Designing a minibinder against spermidine synthase

The target is an actinomycete spermidine synthase, possibly one domain of it: MSRQRGGRAASSPRKEKTGAPGGPAEGLYDIDTGTCELVKDRYLADGWVLEINGVPSSHIDLSDPALLEFEYMRWIAMLVESRFERDSRLRVLHLGGGACTMARYFAAVYPDARQVVVEIDGRLAELVRHWFDLPRAPLLRIR

The starting binder has 66 residues: MRIYKITISYRKNPEDPLKLVNSVAFSLEDDDVDEEMVELAKEAAKEAEEEAKGKGYFVEFEEVED

This is the structural model for those sequences.
């Protein structure tokens, strides 16, 4: 039901979030360009909102890579799918990845796609890859 | 080979500069192009642009010929 908000500690909980195997955990994290915050979407079992430097930038559902919660994501998907059959061997370049939601989506819909995400914040890229079980090279490269 | 680019931009007020939301470029490794697929893409682009306009979003779909 309703979640606790505000007053969240500003500590920097690296990867020591209970000793359990890696996965997303709510909190504030330091990144090269400032901070990001991971917030659970209370309407989904495995949904997350990623805020980068105070801006809600991405939404991702770990249990459903085909879920695109933000409207702009759905517009991109519609345009690509109107053009290319699912067996197409796409080559995709993303300028900025956020949580890499679109990359996870395309990997699920186009299993033969090869993708590159250009992400200037290397620490953010490390966190996102750790949190969200992203496809590995050569299917998806983050640079 | 043909390259396609989708760019999503946003502005809240008309006097604001457009802000890039996302840009994705993609191509096929196979360079055969189906004309029926081209027509479908044009229709999808029109639908996306119409839906976006009322919400302050600008959708650009470009085909790069070389």
């Amino acid at each position: 039901m309703s979640r606790q908000r505000g007053g969240r500690a500003a500590s920097s909980p690296r990867k020591e979030k209970t000793g359990a195997p890696g996965g997303p955990a709510e909190g504030l994290y330091d990144i090269d360009t400032g901070t990001c915050e991971l917030v659970k979407d209370r309407y989904l079992a495995d949904g997350w909102v990623l805020e980068i430097n105070g801006v809600p930038s991405s939404h991702i559902d770990l249990s459903d890579p085909a879920l695109l919660e933000f409207e702009y994501m759905r517009w991109i998907a519609m345009l690509v799918e109107s053009r290319f059959e699912r067996d197409s061997r796409l080559r995709v370049l993303h300028l900025g990845g956020g949580a890499c939601t679109m990359a996870r989506y395309f990997a699920a819909v186009y299993p033969d796609a090869r993708q590159v995400v250009v992400e200037i914040d290397g620490r953010l890229a490390e966190l996102v890859r750790h949190w969200f079980d992203l496809p590995r090279a050569p299917l998806l490269r983050i640079r | 080979m043909r390259i396609y680019k989708i760019t999503i931009s946003y502005r809240k007020n008309p006097e604001d500069p457009l802000k890039l939301v996302n840009s994705v470029a993609f191509s096929l490794e196979d360079d055969d192009v189906d004309e029926e697929m081209v027509e479908l893409a044009k229709e999808a682009a029109k639908e996306a642009e119409e839906e976006a306009k009322g919400k302050g979003y600008f959708v650009e779909f470009e085909e790069v010929e070389d």

The site combines a target strand, L90 to L95, with a neighboring helix carrying W75, I76, L79, V80 and R83, followed by F84. The binder's second strand pairs with the target strand through backbone hydrogen bonds, while its first and third strands and its helix meet the target helix.

Every structure and outcome here is computed, and none is measured. Each mutant is compared with the reference, the best design so far, initially the starting binder. Changes always refer to the binder.

Does binding survive L28V/K55N intact? Binder L28, on the second strand, rests against target F84 and L90, and the helix residue K55 forms a salt bridge with target E71.

Prediction: No, it weakens, and the model cannot place the binder reliably. A shorter hydrophobic side chain or the missing charge could be responsible, but the two are not separated.

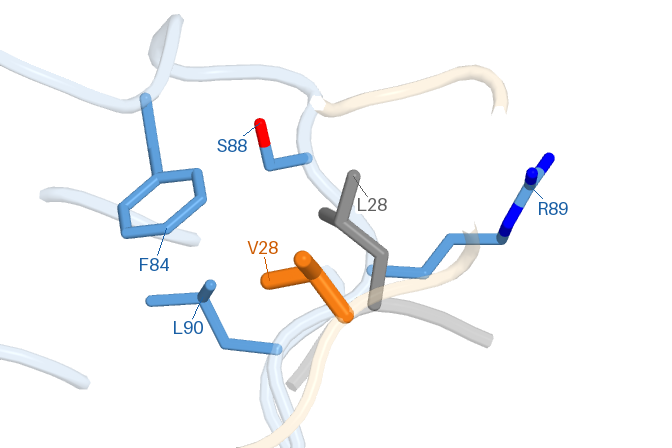
L28V beside target F84, S88, R89 and L90, with the old side chain gray, the new one orange and target residues blue. Here and below, any dashes link polar atoms that lie close in one sampled model; some don't hold up in repeat predictions, and the text doesn't count them.

Does I8V/F26L disrupt association with the target? Binder I8, on the first strand, touches target I76, while F26, on the second, lies against target V80, F84 and V92.

Prediction: No, association is strongly promoted, and this mutant becomes the reference. Both smaller residues keep the same partners. They may fit more comfortably between the target's helix and strand, though neither can be credited alone.

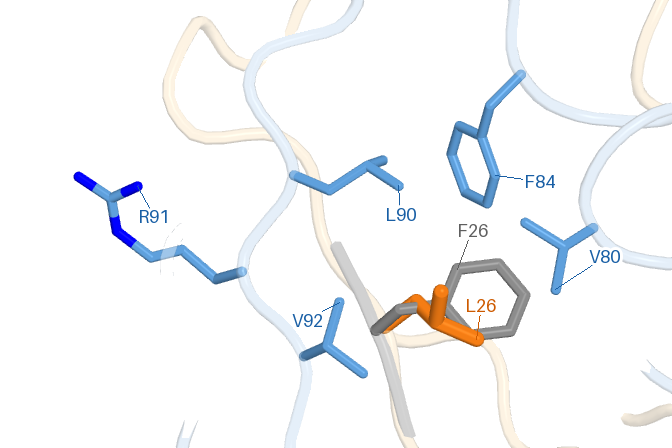
F26L with target V80, F84, L90, R91 and V92.

Should V24I go into the affinity-maturation round? In the reference, V24 on the binder's second strand contacts target H94.

Prediction: Optional; binding seems unaffected. Isoleucine meets target I76 and F106 instead, while binder A48 loses touch with target W75, perhaps an even trade. The reference keeps valine.

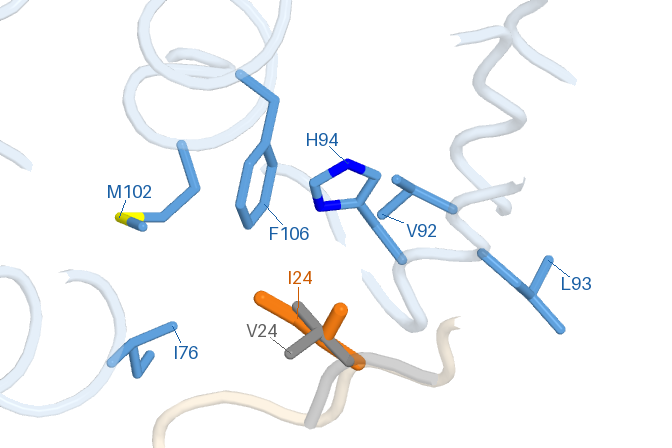
V24I with target I76, V92, L93, H94, M102 and F106.

Does binding survive L28F intact? Binder L28 now sits against target F84 and S88.

Prediction: Yes, about as before, so the reference stands. The ring touches target R83 and F84, and binder L26 and A45 gain hydrophobic contacts. However, binder E29 loses its backbone hydrogen bond and salt bridge to target R89, which may cancel any benefit.

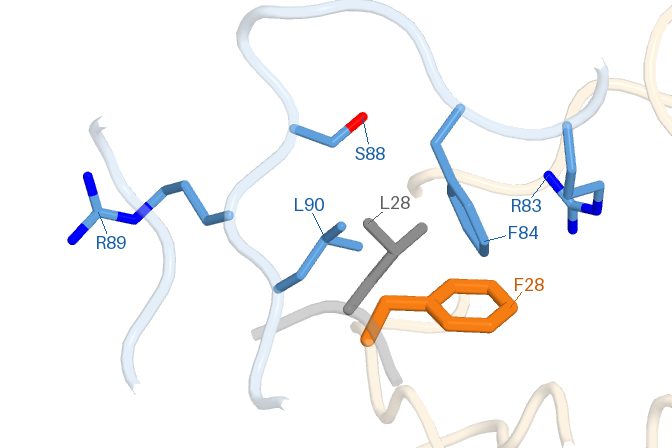
L28F with target R83, F84, S88, R89 and L90.

Does A48E disrupt association? A48, on the binder's helix, lies against target W75.

Prediction: Yes, severely, and no dependable complex emerges. Alanine probably lets the helix approach the tryptophan closely, leaving little room or water for a long, charged side chain.

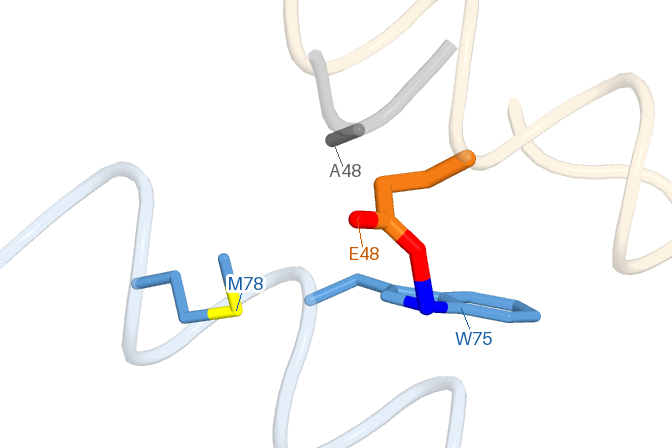
A48E with target W75 and M78.

Should Y4D go into the next round? Y4, on the binder's first strand, hydrogen-bonds to target R83 and leans on both R83 and F84.

Prediction: Yes; it seems to boost binding, and joins I8V/F26L in the reference. Aspartate forms a salt bridge with R83. That charge pairing apparently outweighs the loss of the ring's packing and of binder L28's contact with target S88.

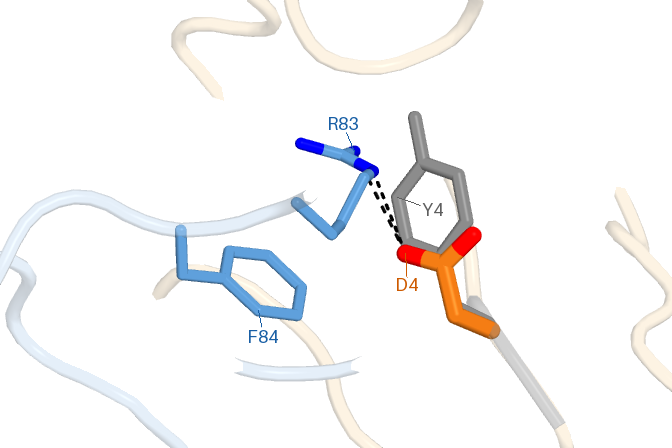
Y4D with target R83 and F84.

Does binding survive A45L intact? A45, on the binder's helix, touches target L79.

Prediction: Yes, with no clear gain, so alanine stays. Leucine keeps that contact, and binder F61 settles against target L79 and R83. There seems to be space here for a larger hydrophobic group, but no need for one.

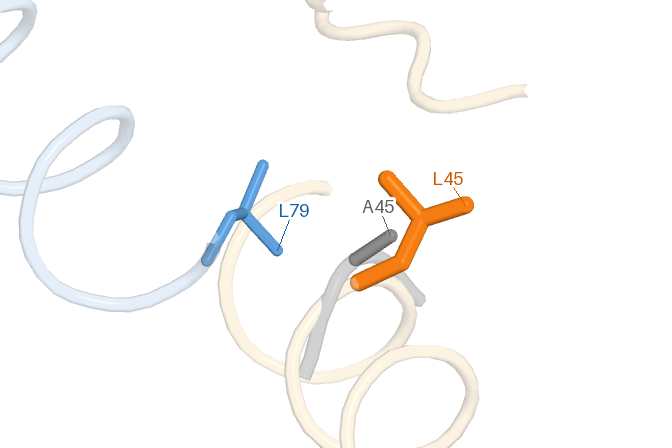
A45L with target L79.

Does F61D disrupt association? F61, on the binder's third strand, only grazes target R83.

Prediction: Yes, badly, leaving the binder without a reliable placement. So slight a contact hardly explains this. Phenylalanine may support the binder's own core, where a charge would be costly, so a nearby arginine is not reason enough to add an acid.

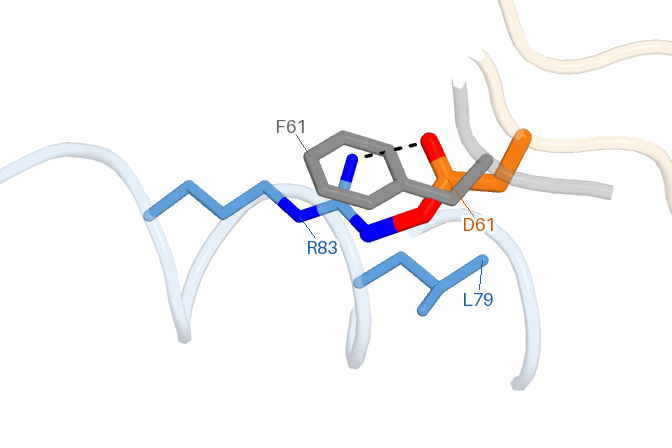
F61D with target L79 and R83.

Should S27Q/L28M be taken forward? Binder S27 makes a backbone hydrogen bond with target R91, and L28 touches target F84.

Prediction: No; the pair seems to undermine binding. Both interactions persist, and binder F61 even reaches target L79. The contacts do not explain the decline or show which change causes it.

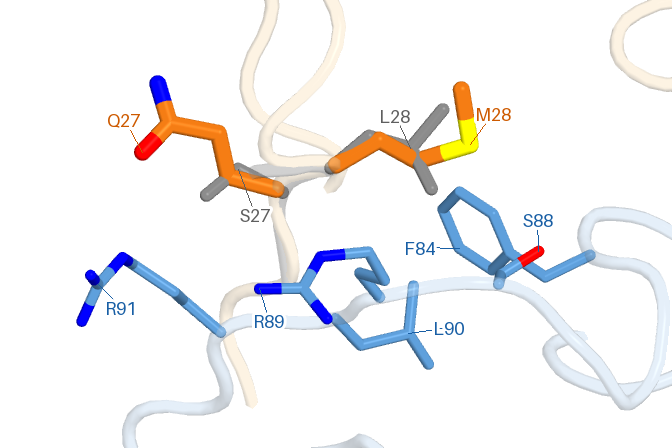
S27Q/L28M with target F84, S88, R89, L90 and R91.

Does binding survive L26M intact? Binder L26 occupies the patch formed by target V80, F84 and V92.

Prediction: Yes, at much the same level, and leucine is retained. Methionine keeps all three partners and adds target F106, while binder F61 touches target L79. A flexible hydrophobic chain appears to serve equally well.

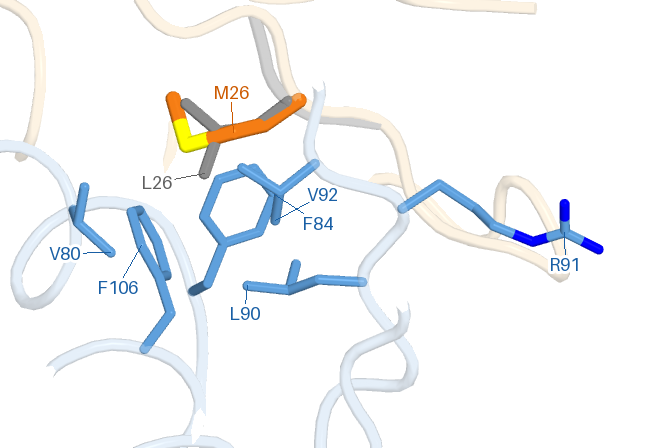
L26M with target V80, F84, L90, R91, V92 and F106.

Does A25G disrupt association? Binder A25 pairs with target L93 through a backbone hydrogen bond.

Prediction: No, association is essentially unaffected, and the reference stays. Glycine keeps the bond, which suggests that the methyl group contributes little.

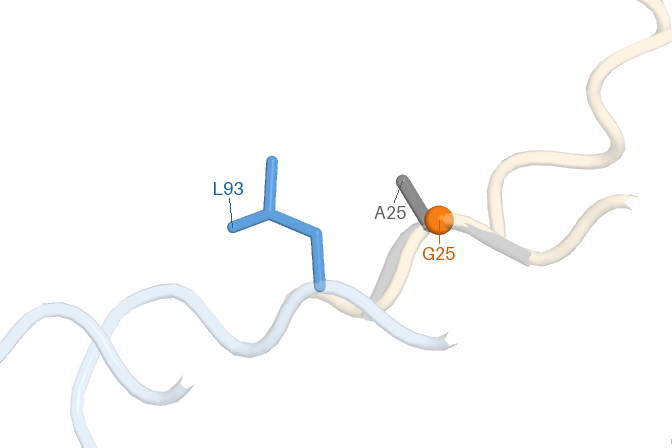
A25G with target L93.

Should Y57F go into the next round? Y57, on the binder's third strand, rests on target W75.

Prediction: Optional; binding seems unchanged, and tyrosine remains. Phenylalanine makes the same contact, so the hydroxyl looks dispensable.

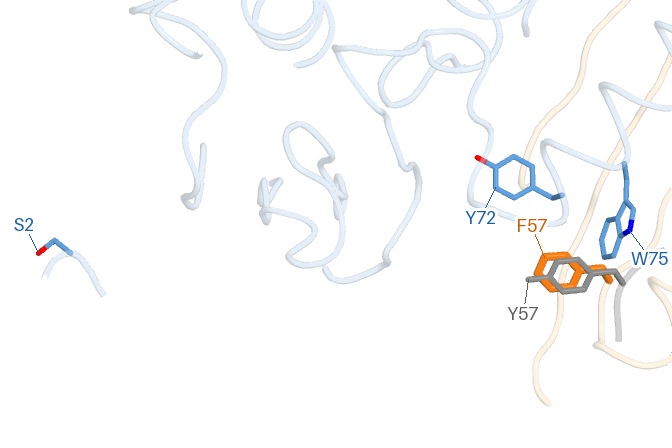
Y57F with target S2, Y72 and W75.

Does binding survive I6P intact? I6, on the binder's first strand, lies across target I76 and L79.

Prediction: No, it weakens. Proline touches only I76, and binder L26 loses target V80, although binder V24 and F61 gain contacts. Reduced hydrophobic coverage of the helix is a likely cause, and proline, lacking a backbone NH, may also disturb the sheet.

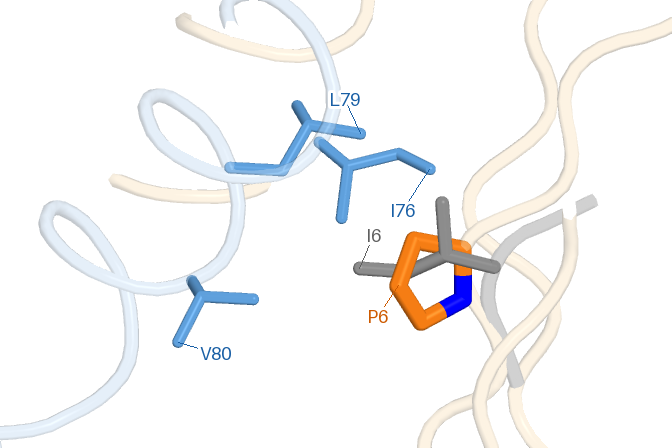
I6P with target I76, L79 and V80.

Does L26E disrupt association? Binder L26 again starts against target V80, F84 and V92.

Prediction: Yes, drastically, and the model finds no convincing arrangement. Glutamate is close in size to the tolerated methionine, so the likely problem is burying a charge among nonpolar side chains.

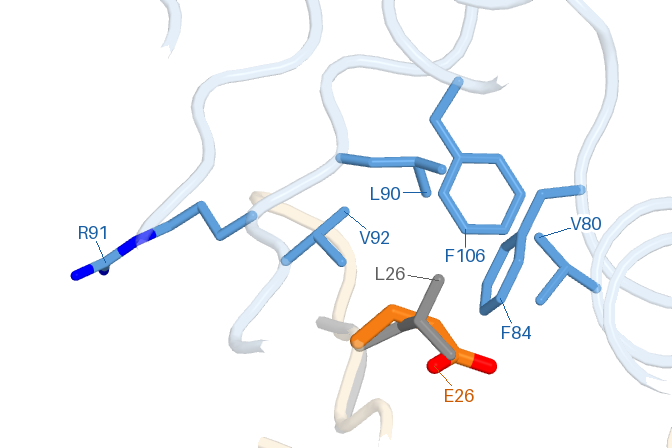
L26E with target V80, F84, L90, R91, V92 and F106.

Should I6T be taken forward? Binder I6 bridges target I76 and L79.

Prediction: No; it seems to undermine binding greatly. Threonine touches only L79, binder M37 loses target F84, and binder V24 shifts from target H94 to F106. Threonine suits strands, so its shorter, more polar side chain is the probable fault. Like proline, it covers only one of the two partners, though the contacts do not say why it fares worse.

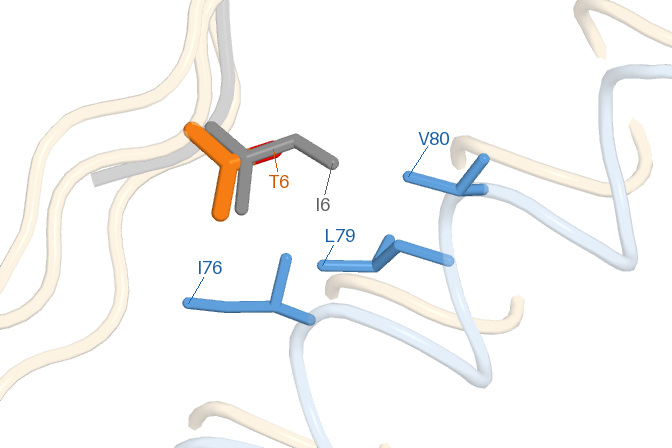
I6T with target I76, L79 and V80.

Does binding survive L28K/V59L intact? Binder L28 contacts target F84, and V59, on the third strand, contacts target W75.

Prediction: Yes, roughly unchanged, so neither is adopted. Lysine touches F84 and S88, while L59 moves to target L79. Position 28 may be exposed enough for lysine's carbon chain to pack while its charge stays in water.

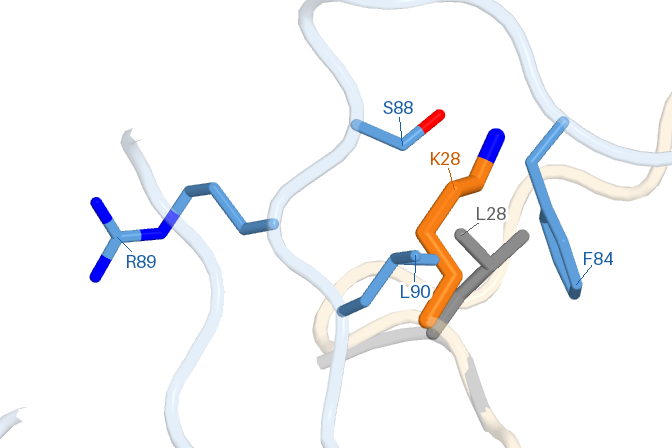
L28K with target F84, S88, R89 and L90.

Does S23L/Y57F disrupt association? Binder S23 touches target L95 and shares a backbone hydrogen bond with it, while Y57 lies on target W75.

Prediction: No, association is about the same, and the reference holds. These interactions persist, while binder F61 gains target L79 and V24 loses target H94. Since Y57F alone is neutral, leucine at 23 probably adds little.

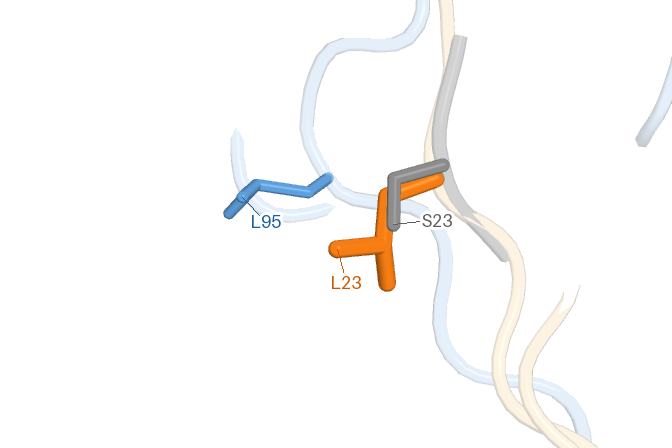
S23L with target L95.

The best design carries Y4D/I8V/F26L, is predicted to bind far better than the starting binder, and has a confidently modelled interface: MRIDKITVSYRKNPEDPLKLVNSVALSLEDDDVDEEMVELAKEAAKEAEEEAKGKGYFVEFEEVED

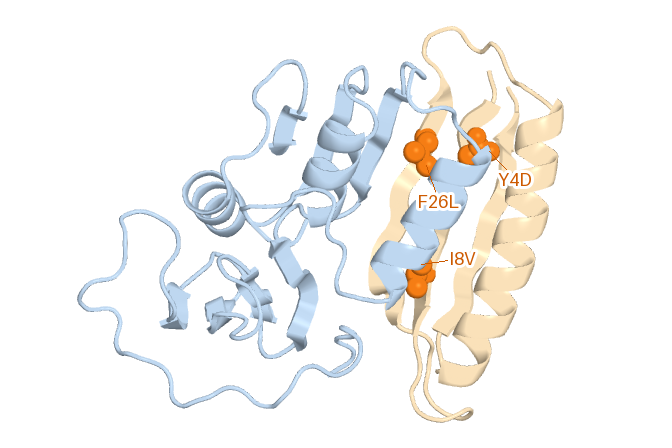
The final complex, with the target pale blue, the binder pale orange and side chains that differ from the start as orange spheres.

What does this target want from a binder? The predictions favor a strand whose positions 23, 25 and 27 pair with target L95, L93 and R91, with some freedom of side chain at 23 and 25. Beside it, they favor hydrophobic packing: leucine or methionine at 26 against target V80, F84 and V92, isoleucine at 6 across I76 and L79, and valine at 8, which is seen only alongside the change at 26. Around target W75, alanine at 48 and an aromatic ring at 57 fit well.

Charge is favored where it finds a partner, as binder D4 does with target R83. The final model also pairs binder E29 with target R89 and R91, and binder K55 with target E71, though their individual worth is untested. The predictions argue against acids at 26, 48 and 61, proline or threonine at 6, and the combinations L28V/K55N and S27Q/L28M. Extra bulk at 24, 28 or 45 brings no predicted gain, so a new contact need not mean a better design.